# A minibinder against a Planctomycetaceae 3-keto-disaccharide hydrolase domain

An aspartate in a surface loop of the target stands out at this site, surrounded by arginines and a phenylalanine from the binder's first helix. The target is a 3-keto-disaccharide hydrolase domain-containing protein from Planctomycetaceae, and the binder is a 79-residue minibinder. All structures here are computed models, and all binding outcomes are predicted from them rather than measured.

Target sequence: MKTFLFSTAVLVCFSSLVQAEPQTKPILSDQFERSEKDEAKEQVGNGWTTNSKSRAMGDKQVDLQDGTLVVKISPRADHAVTVVHQLDFADCCVKFRFQIADKHQLGFNFSDPELKTVHAGHIAGVKVTTNRLAVEDHKYGNFEIERYNRKKAGADKKEIAKEVAPYNRAEKISITPDQWHEMVIVIEGDRITATVDGKQTISHQSPGFAHSTKRKIAFSVPKEAVIDDVTIWDVAKP

Starting binder: DDDDDDDDDDDEFAMRRLLRELLEEGASQEEIVQELVQFAIKKGLSSEELKEVVQDQLQGYSTDKSKIQKALKEFEKKQ

Computed backbone of the complex, before any changes:
Amino acid sequence: MKTFLFSTAVLVCFSSLVQAEPQTKPILSDQFERSEKDEAKEQVGNGWTTNSKSRAMGDKQVDLQDGTLVVKISPRADHAVTVVHQLDFADCCVKFRFQIADKHQLGFNFSDPELKTVHAGHIAGVKVTTNRLAVEDHKYGNFEIERYNRKKAGADKKEIAKEVAPYNRAEKISITPDQWHEMVIVIEGDRITATVDGKQTISHQSPGFAHSTKRKIAFSVPKEAVIDDVTIWDVAKP
Amino acid sequence: DDDDDDDDDDDEFAMRRLLRELLEEGASQEEIVQELVQFAIKKGLSSEELKEVVQDQLQGYSTDKSKIQKALKEFEKKQ
């Protein structure tokens, strides 16, 4: 039966991609092995930008420390800290190491600023806490522009949650706070697979993930996180 | 540049945005406390949750926390 053998080969390919690094050259690689010239400033470098000027009154929220990226929200911030990089891909493999405190959240988002059918170009996101891993379709879910406008105009929160539920998936996980963990995120057509520490995995299929023009990625940090060893591959175009 | 606003529905960030607006308008510390309390009432937060948020959020803007606590206590008496 050719169909059964084909299905087995597909499963093996997914496992290899999640566990092994792609053979192509990364489109982004950063080990954060540098320091700011002025310790009072957010001199992240390597093409990274942040929202500290617009959302935290210019307070320093991102620090290069001991070969890592240390992120901590300012008391004056009115939005989670974002650490942003311009990129250009459709499918990808993203790998990074992180630490978070108990019940703190770290997000990783994909967007296209030229996409006008959503608020702020949002396409997709992955969120992790010490007990939860989630994959979200922002393009057809929470940030779809007509739904976003209804929400801002006071639409019932329970009705909105029902509408977006098919576009999101979450699983319970367990990771030790304040220790290093590894995230691997794979976008393959309309499927995102996210794996923590090579074991705790979620896979979600949703139409927004297939958006062909991811142009921006961002870490989103509501409280604090430490990030290291960021590597991103464009897996469709070696 | 399209930016990263409004992707959070967290009441804490909504309160932080209210605080920022009030500071930019030059609101007094008492006015800020009053508006944050009204927000907390609307959202159903407890007075203890409100005190914690107000103290944490204002530490970057004020060092005189005793005046904040006194104003919160007087407001609670008038409820």
């Amino acid at each position: 039966m050719k169909t059964f053998l084909f299905s087995t080969a597909v499963l093996v390919c997914f496992s290899s991609l999640v566990q092994a690094e792609p053979q192509t050259k990364p489109i982004l690689s950063d080990q954060f092995e540098r320091s700011e010239k002025d310790e009072a400033k957010e001199q992240v470098g390597n093409g990274w930008t942040t929202n500290s000027k617009s959302r935290a009154m210019g307070d320093k929220q991102v620090d290069l420390q001991d070969g890592t990226l240390v992120v901590k929200i300012s008391p004056r911030a009115d939005h989670a800290v974002t650490v942003v990089h311009q990129l250009d891909f459709a499918d990808c493999c993203v790998k990074f190491r992180f630490q978070i405190a108990d019940k703190h959240q770290l997000g990783f988002n994909f967007s296209d600023p030229e996409l006008k059918t959503v608020h702020a170009g949002h396409i997709a996101g992955v969120k992790v806490t010490t007990n939860r891993l989630a994959v979200e379709d922002h393009k057809y879910g929470n940030f779809e522009i007509e739904r976003y406008n209804r929400k801002k105009a006071g639409a019932d929160k329970k009705e909105i949650a029902k509408e977006v539920a098919p576009y999101n998936r979450a699983e319970k996980i367990s990771i030790t706070p304040d220790q290093w963990h590894e995230m691997v995120i794979v976008i393959e057509g309309d499927r995102i697979t996210a794996t923590v520490d090579g074991k705790q995995t979620i896979s979600h299929q949703s139409p927004g993930f297939a958006h062909s023009t991811k142009r921006k990625i961002a870490f989103s940090v509501p409280k604090e996180a430490v990030i290291d060893d960021v590597t991103i591959w464009d897996v469709a175009k070696p | 540049d399209d930016d990263d606003d409004d992707d959070d529905d967290d009441d804490e960030f909504a309160m932080r945005r209210l605080l920022r607006e009030l500071l930019e308008e030059g609101a007094s510390q008492e006015e800020i406390v009053q508006e944050l309390v009204q927000f907390a009432i609307k959202k159903g937060l407890s007075s203890e949750e409100l005190k914690e948020v107000v103290q944490d959020q204002l530490q970057g803007y004020s060092t005189d926390k005793s005046k904040i606590q006194k104003a919160l206590k007087e407001f609670e008496k008038k409820q």

Each round mutates the template, the best binder so far, which is initially the starting design. Mutations always refer to the binder.

## The acidic N-terminus and helix 1

Round 1 combines D5Y, R16H and Q59N. Binder Asp5 hydrogen-bonds to target His119, binder Arg16 to the backbone of target Pro75 and Ala77, and binder Gln59 rests on that same proline. Relative to the template, these mutations seem to strongly disfavor predicted complex formation, and they are dropped. The variant finds no reliable placement on the target, so there are no new contacts to show which mutation is responsible.

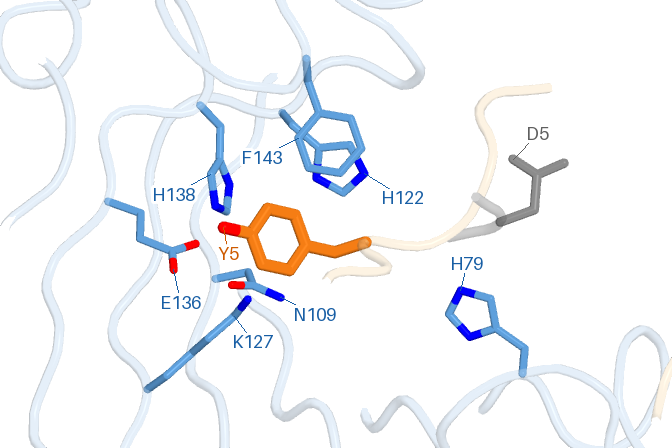
D5Y, with the variant laid onto the template's pose, shows the old side chain in gray, the new one in orange, and target residues including Asn109, His122 and Phe143 in blue. Here and below, any dashes link polar atoms that lie close in one sampled model; a bond that most other predictions lack is treated as absent in the text.

Round 2 makes K73A in helix 4, where binder Lys73 has no lasting contact with the target. Under this mutation, predicted affinity holds about steady, and the template stays. The alanine makes no contact either, which probably explains the indifference.

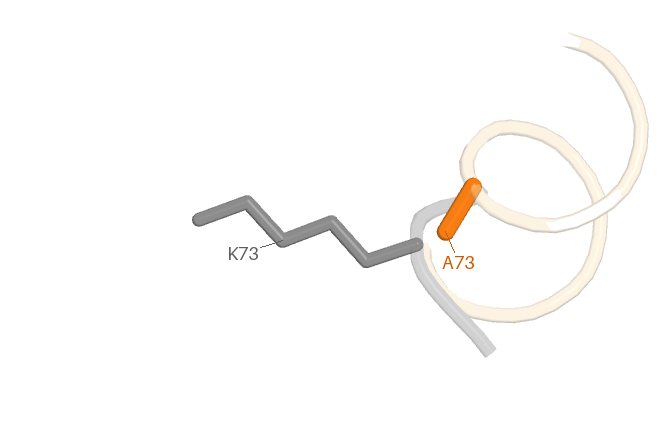
K73A is shown with no target residue close enough to draw.

Round 3 makes D4A, D7H and F13K. Binder Asp4 and Asp7 hydrogen-bond to target His79, the former through backbone, while binder Phe13 lies against target Ile73, Asp78, His79, Ala80 and Pro222. When these mutations enter the template, modelled binding is greatly weakened, and they are discarded. No dependable pose emerges. A charged lysine may suit the phenylalanine's partly nonpolar site poorly, but the round does not isolate it.

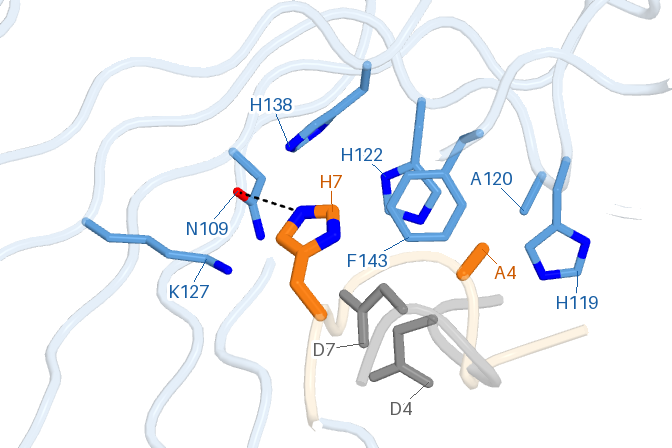
D4A and D7H are shown with target residues including His119, Ala120, His122 and Lys127.

Round 4 evaluates D4Q and D7V, at the same two binder aspartates beside target His79. The result is predicted to bind about as tightly as the template, which is retained. Binder Gln4 comes away from the target, but binder Val7 settles against target Asn109, His122, His138 and Phe143, and binder Asp8 gains a salt bridge to target Lys127. The gains plausibly offset the losses.

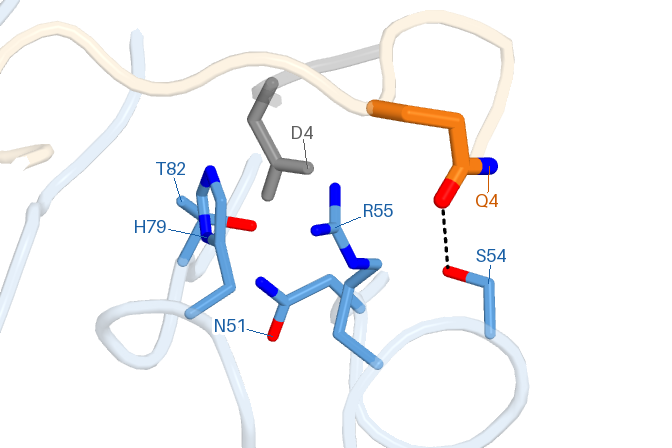
D4Q is shown with target Asn51, Ser54, Arg55, His79 and Thr82.

## Helices 1 and 3 against the target loops

Round 5 makes D5Y, D9Y and D56F. Binder Asp5 hydrogen-bonds to target His119, binder Asp9 forms a salt bridge with target Lys151, and binder Asp56 grazes target Pro75. The variant's predicted affinity appears far higher than the template's, and it becomes the new template.

The pose shifts. Binder Tyr5 now lies on target Asn109, His122 and Ser220, binder Tyr9 on target Pro222, and binder Phe56 on target Ile73, Ser74 and Pro75. Aromatic rings probably cover these surfaces better than short carboxylates, which are costly to bury, although no single mutation can take the credit. Since D5Y also appears in round 1, it evidently does not prevent docking in every context.

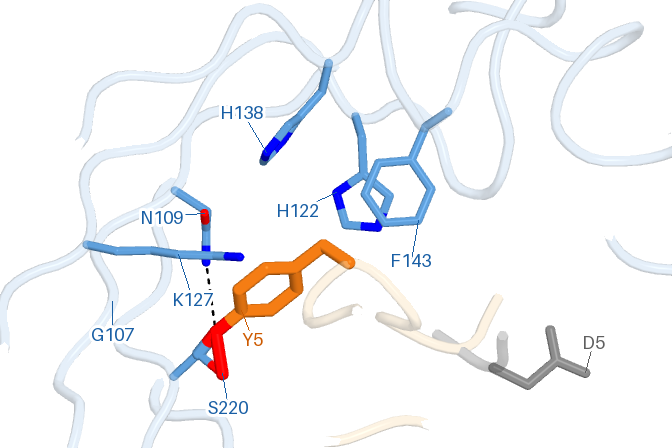
D5Y, with the old binder laid onto the new pose, is shown with target residues including Asn109, His122 and Ser220.

Round 6 pairs R16Q with Q57M. Binder Arg16 now hydrogen-bonds to the backbone of target Ser74 and Ala77, close to the like charge of target Lys223, and binder Gln57 brushes target Pro75. The modelled complex is less tight than the template's, so the pair is set aside. Binder Gln16 leans on target Asp78 without those hydrogen bonds, binder Met57 remains marginal, and binder Tyr5 changes partners. Losing arginine's long reach to the target backbone is a plausible cause.

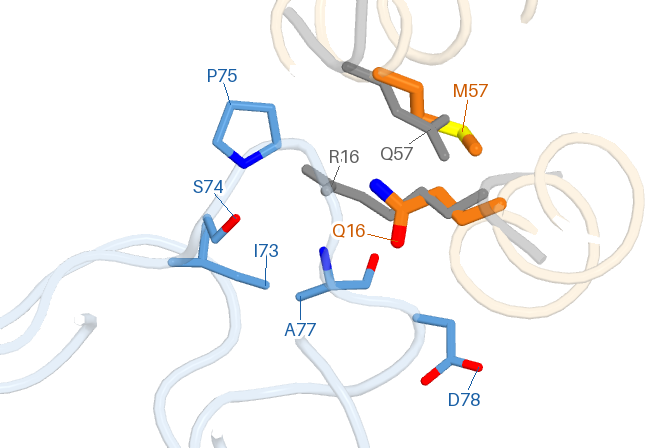
R16Q and Q57M are shown with target Ile73, Ser74, Pro75, Ala77 and Asp78.

Round 7 makes Y5I, D11L and R17I. Binder Tyr5 sits by target Asn109, His122 and Ser220, binder Asp11 pairs with target Lys157, and binder Arg17 hydrogen-bonds to the backbone of target Asp78 near target Arg55. The mutations seem to leave predicted complex formation unaffected and are not adopted.

Binder Ile5 fits against target Asn109, His122, His138 and Phe143, binder Leu11 has no steady partner, and binder Ile17 touches target Asp78. Relief of the repulsion between arginines may balance the lost polar interactions.

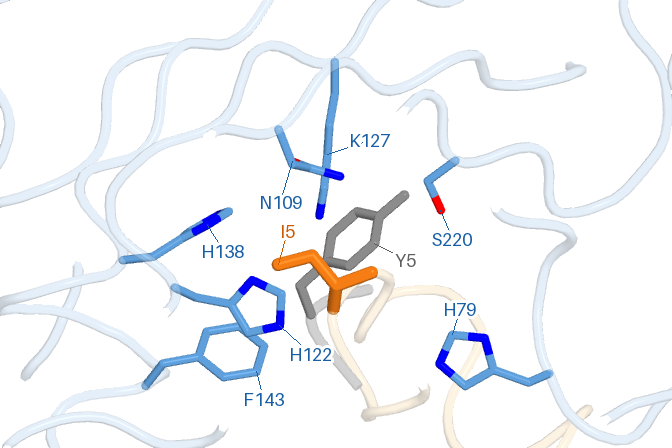
Y5I is shown with target residues including Asn109, His122, His138 and Phe143.

Round 8 makes R20Y and Y61L. Binder Arg20 forms a salt bridge with target Asp78, hydrogen-bonds to the backbone of target Arg55 and Arg76, and touches target Met57. Binder Tyr61 rests on target Arg76. Under these mutations, predicted affinity falls sharply, and the template stands. Binder Tyr20 keeps only the methionine contact, and binder Leu61 keeps none. Tyrosine cannot reproduce arginine's charge and spread of hydrogen bonds, which likely matters, though Y61L may contribute.

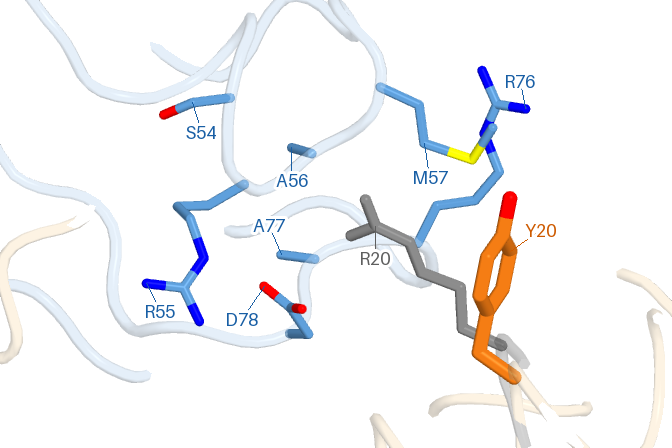
R20Y is shown with target residues including Arg55, Met57, Arg76 and Asp78.

## Helix 3 and its flanking loops

Round 9 pairs L45F with Q57M. Binder Leu45 has no steady target partner, and binder Gln57 just reaches target Pro75. When the pair is introduced, predicted binding improves, and the variant becomes the template. Binder Phe45 stays off the target, while binder Met57 only skims target Pro75 and Ala77, so the contacts do not explain the gain. Q57M is also present in round 6, and its own effect remains unresolved.

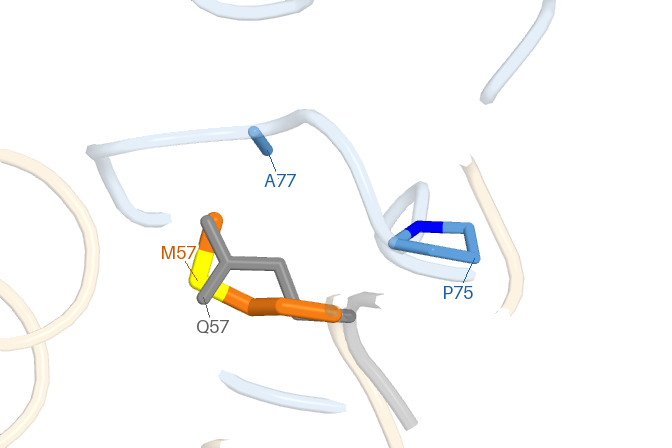
Q57M is shown with target Pro75 and Ala77.

Round 10 evaluates S62G, at a binder loop serine without persistent target contact. The result is predicted to be a looser binder than the template and is not kept. The glycine makes no contact either. Elsewhere, binder Gln59 leaves target Pro75 and binder Glu24 leaves target Met57, though binder Arg16 and Tyr61 gain contacts. A more flexible loop may position helix 3 less well.

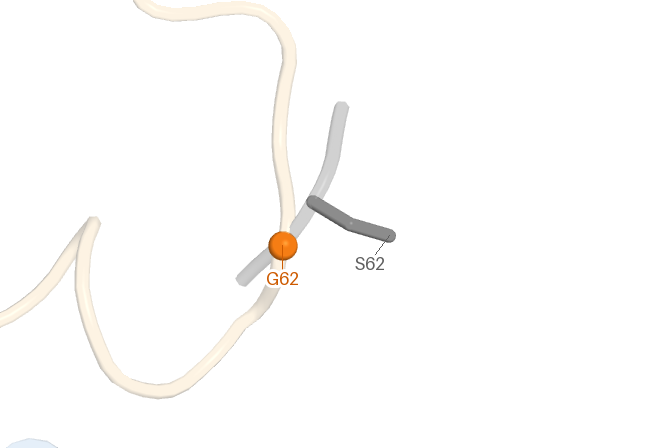
S62G is shown with no target residue within drawing range.

## The N-terminal edge

Round 11 makes D2S, D3N and D7P. Binder Asp2 grazes target Arg55, binder Asp3 forms a salt bridge with it, and binder Asp7 hydrogen-bonds to target Asn142. Seemingly, computed affinity is about the same as the template's, and the template remains. Binder Ser2 hydrogen-bonds to target Arg55, binder Asn3 meets target His119, and binder Pro7 lies against target Asn142. This end appears to exchange one set of modest contacts for another.

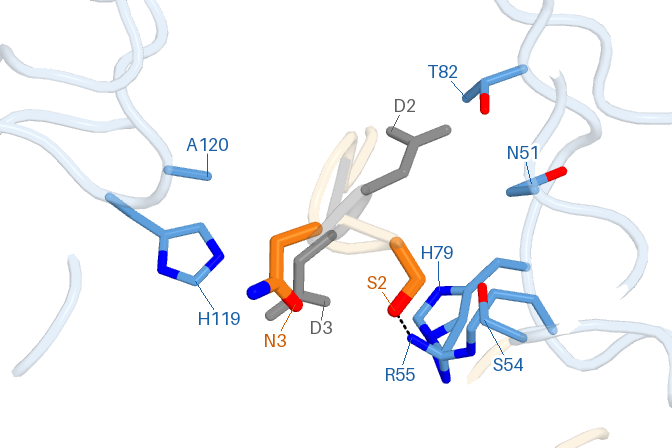
D3N and D2S are shown with target residues including Arg55, His79 and His119.

Round 12 makes D7P alone, replacing the aspartate that hydrogen-bonds to target Asn142. The modelled complex is about as tight as the template's, and the mutation is left out. The proline only brushes target Lys127 and Asn142, suggesting that the hydrogen bond is worth little or is readily compensated nearby.

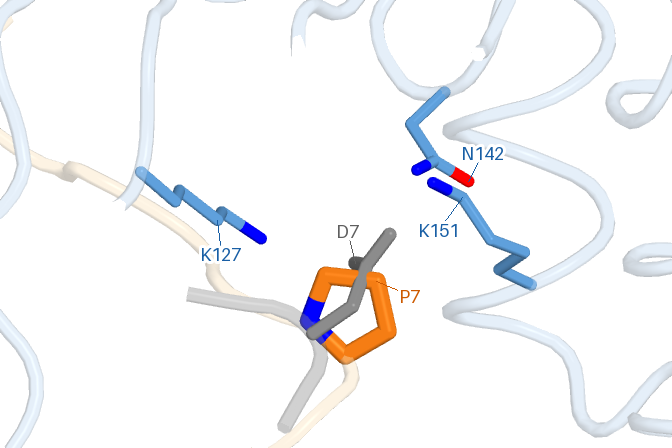
D7P is shown with target Lys127, Asn142 and Lys151.

## The central contacts and the helices behind them

Round 13 makes E25A in helix 1, where binder Glu25 has no regular contact with the target. Relative to the template, it seems to leave predicted complex formation unaffected and is not carried forward. The alanine also stays clear of the target, so probably little is at stake here.

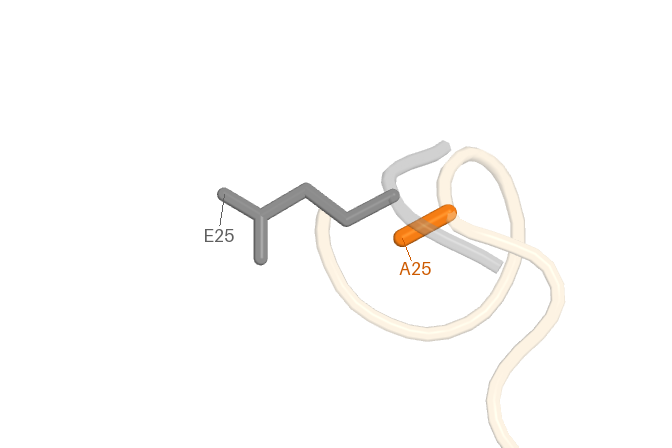
E25A is shown with no target residue near enough to include.

Round 14 makes L36I in helix 2, where binder Leu36 has no regular contact with the target. Under this mutation, predicted affinity goes up, and the variant becomes the template. The isoleucine does not engage the target either, so contacts offer no explanation. A change in the binder's internal packing is one possibility.

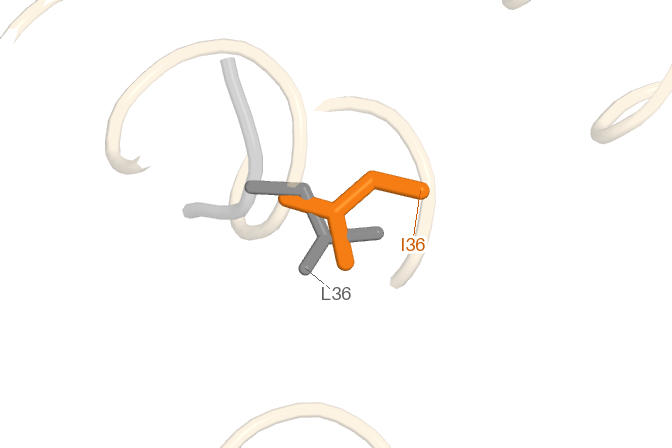
L36I is shown with no target residue near enough to include.

Round 15 makes D2N, F13Y and Q59G. Binder Asp2 skims target Arg55 and His79, binder Phe13 sits among target Ile73, Asp78, His79, Ala80 and Pro222, and binder Gln59 rests on target Pro75. When these mutations are introduced, predicted binding is weakened, and they are dropped.

Binder Tyr13 gains a hydrogen bond to the backbone of target Ala80 but loses target Ile73 and Pro222. Binder Asn2 and Gly59 have no steady partners. The new bond probably fails to repay the packing lost at binder positions 13 and 59.

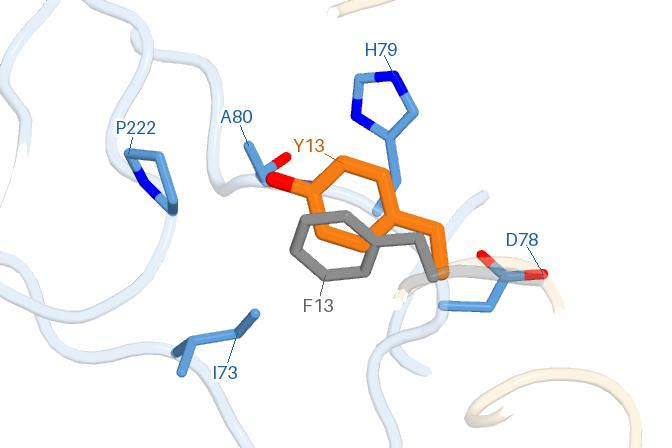
F13Y is shown with target Ile73, Asp78, His79, Ala80 and Pro222.

Round 16 evaluates E25A, K42E and K73A, at charged binder residues with no lasting target contact. The result is expected to bind about as tightly as the template, which is kept. None of the replacements engages the target, suggesting that charge at these positions matters little.

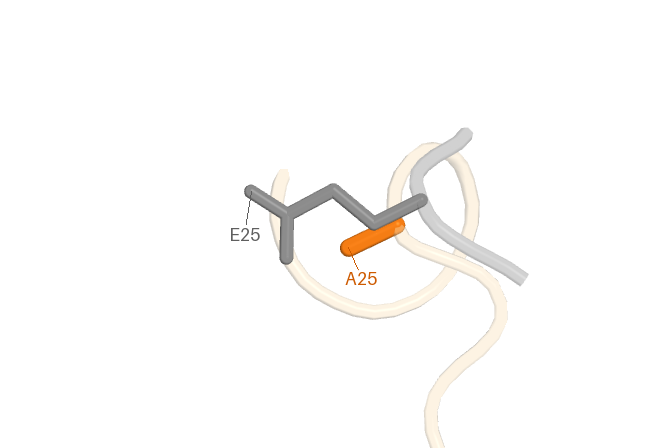
E25A is shown with no target residue within drawing range.

Round 17 makes D10A and S66N. Neither binder Asp10 in helix 1 nor binder Ser66 in helix 4 holds a steady target contact. Predicted affinity appears to match the template's, and neither mutation is adopted. Both new residues likewise stay off the target, the likely reason for the tie, and an added contact between binder Tyr5 and target Tyr148 brings no evident benefit.

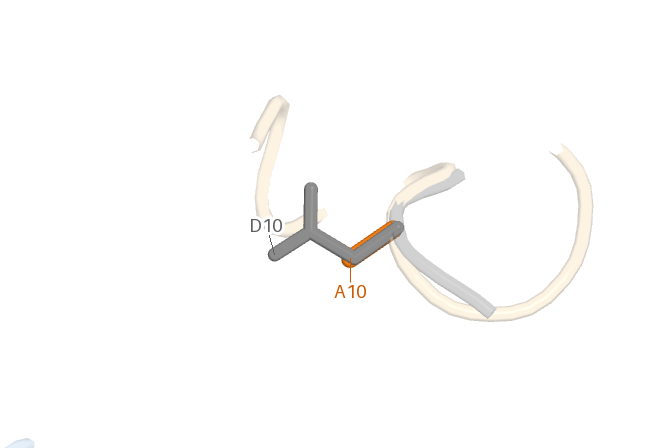
D10A is shown with no target residue close enough to draw.

Round 18 pairs L19A with Q59G. Binder Leu19 has no steady target partner, while binder Gln59 lies on target Pro75. The modelled complex is far less tight than the template's, and the pair is rejected. Neither new residue holds a target contact, and binder Glu24 loses target Met57. Shortening the leucine may loosen the helical bundle, while glycine both gives up the proline contact and may weaken helix 3. Their shares cannot be separated.

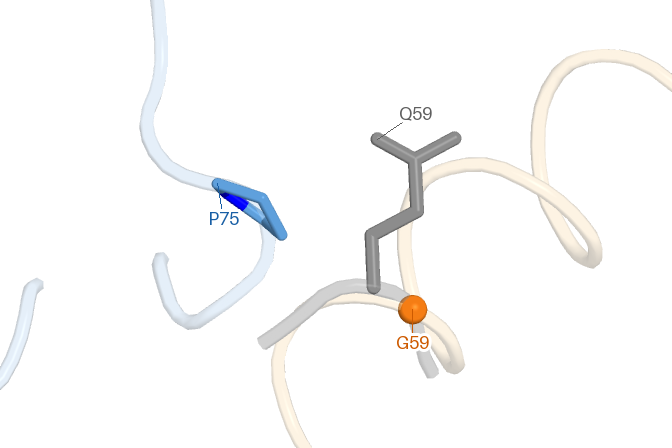
Q59G is shown with target Pro75.

## The whole interface

The best design is the template from round 14, carrying D5Y, D9Y, L36I, L45F, D56F and Q57M. It is predicted to bind far better than the starting design, with a confidently modelled interface.

Final binder: DDDDYDDDYDDEFAMRRLLRELLEEGASQEEIVQEIVQFAIKKGFSSEELKEVVQFMLQGYSTDKSKIQKALKEFEKKQ

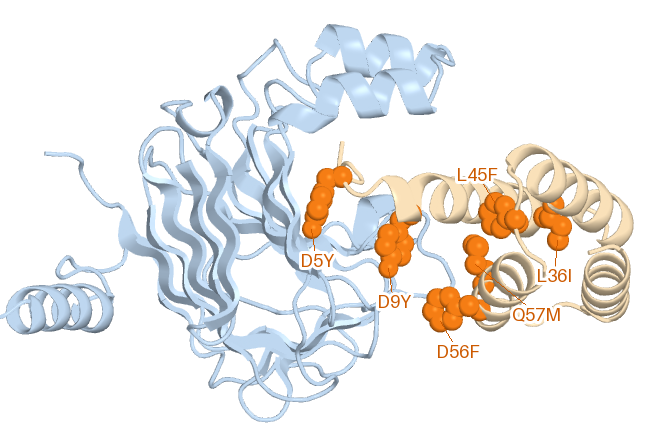
The final complex shows the target in pale blue and the binder in pale orange, with side chains that differ from the start as orange spheres.

The predictions favor large rings laid over the target's loops. Binder Phe13 reaches target Ile73 and Pro222, binder Tyr9 also covers target Pro222, and binder Phe56 spans target Ile73 to Pro75. Binder Tyr5 lies by target Asn109, where isoleucine also appears tolerated. The evidence for binder positions 5, 9 and 56 comes from changing them together.

They also favor arginine at binder position 20, pairing with target Asp78 and nearby backbone, and at position 16, reaching the backbone of target Ala77. Binder Gln59 on target Pro75 and binder Tyr61 on target Arg76 look worth keeping. Every variant that replaces binder Phe13, Arg16, Arg20, Gln59 or Tyr61 is predicted to bind less well, although each carries other mutations too.

Behind the interface, the models favor binder Ile36, and Phe45 in combination with Met57. They argue against glycine at binder position 62, and against shrinking binder Leu19 and Gln59 together. Binder positions 2 to 4 and 7, and non-contacting positions such as 10, 25, 42, 66 and 73, accept at least some substitutions with little predicted gain or loss.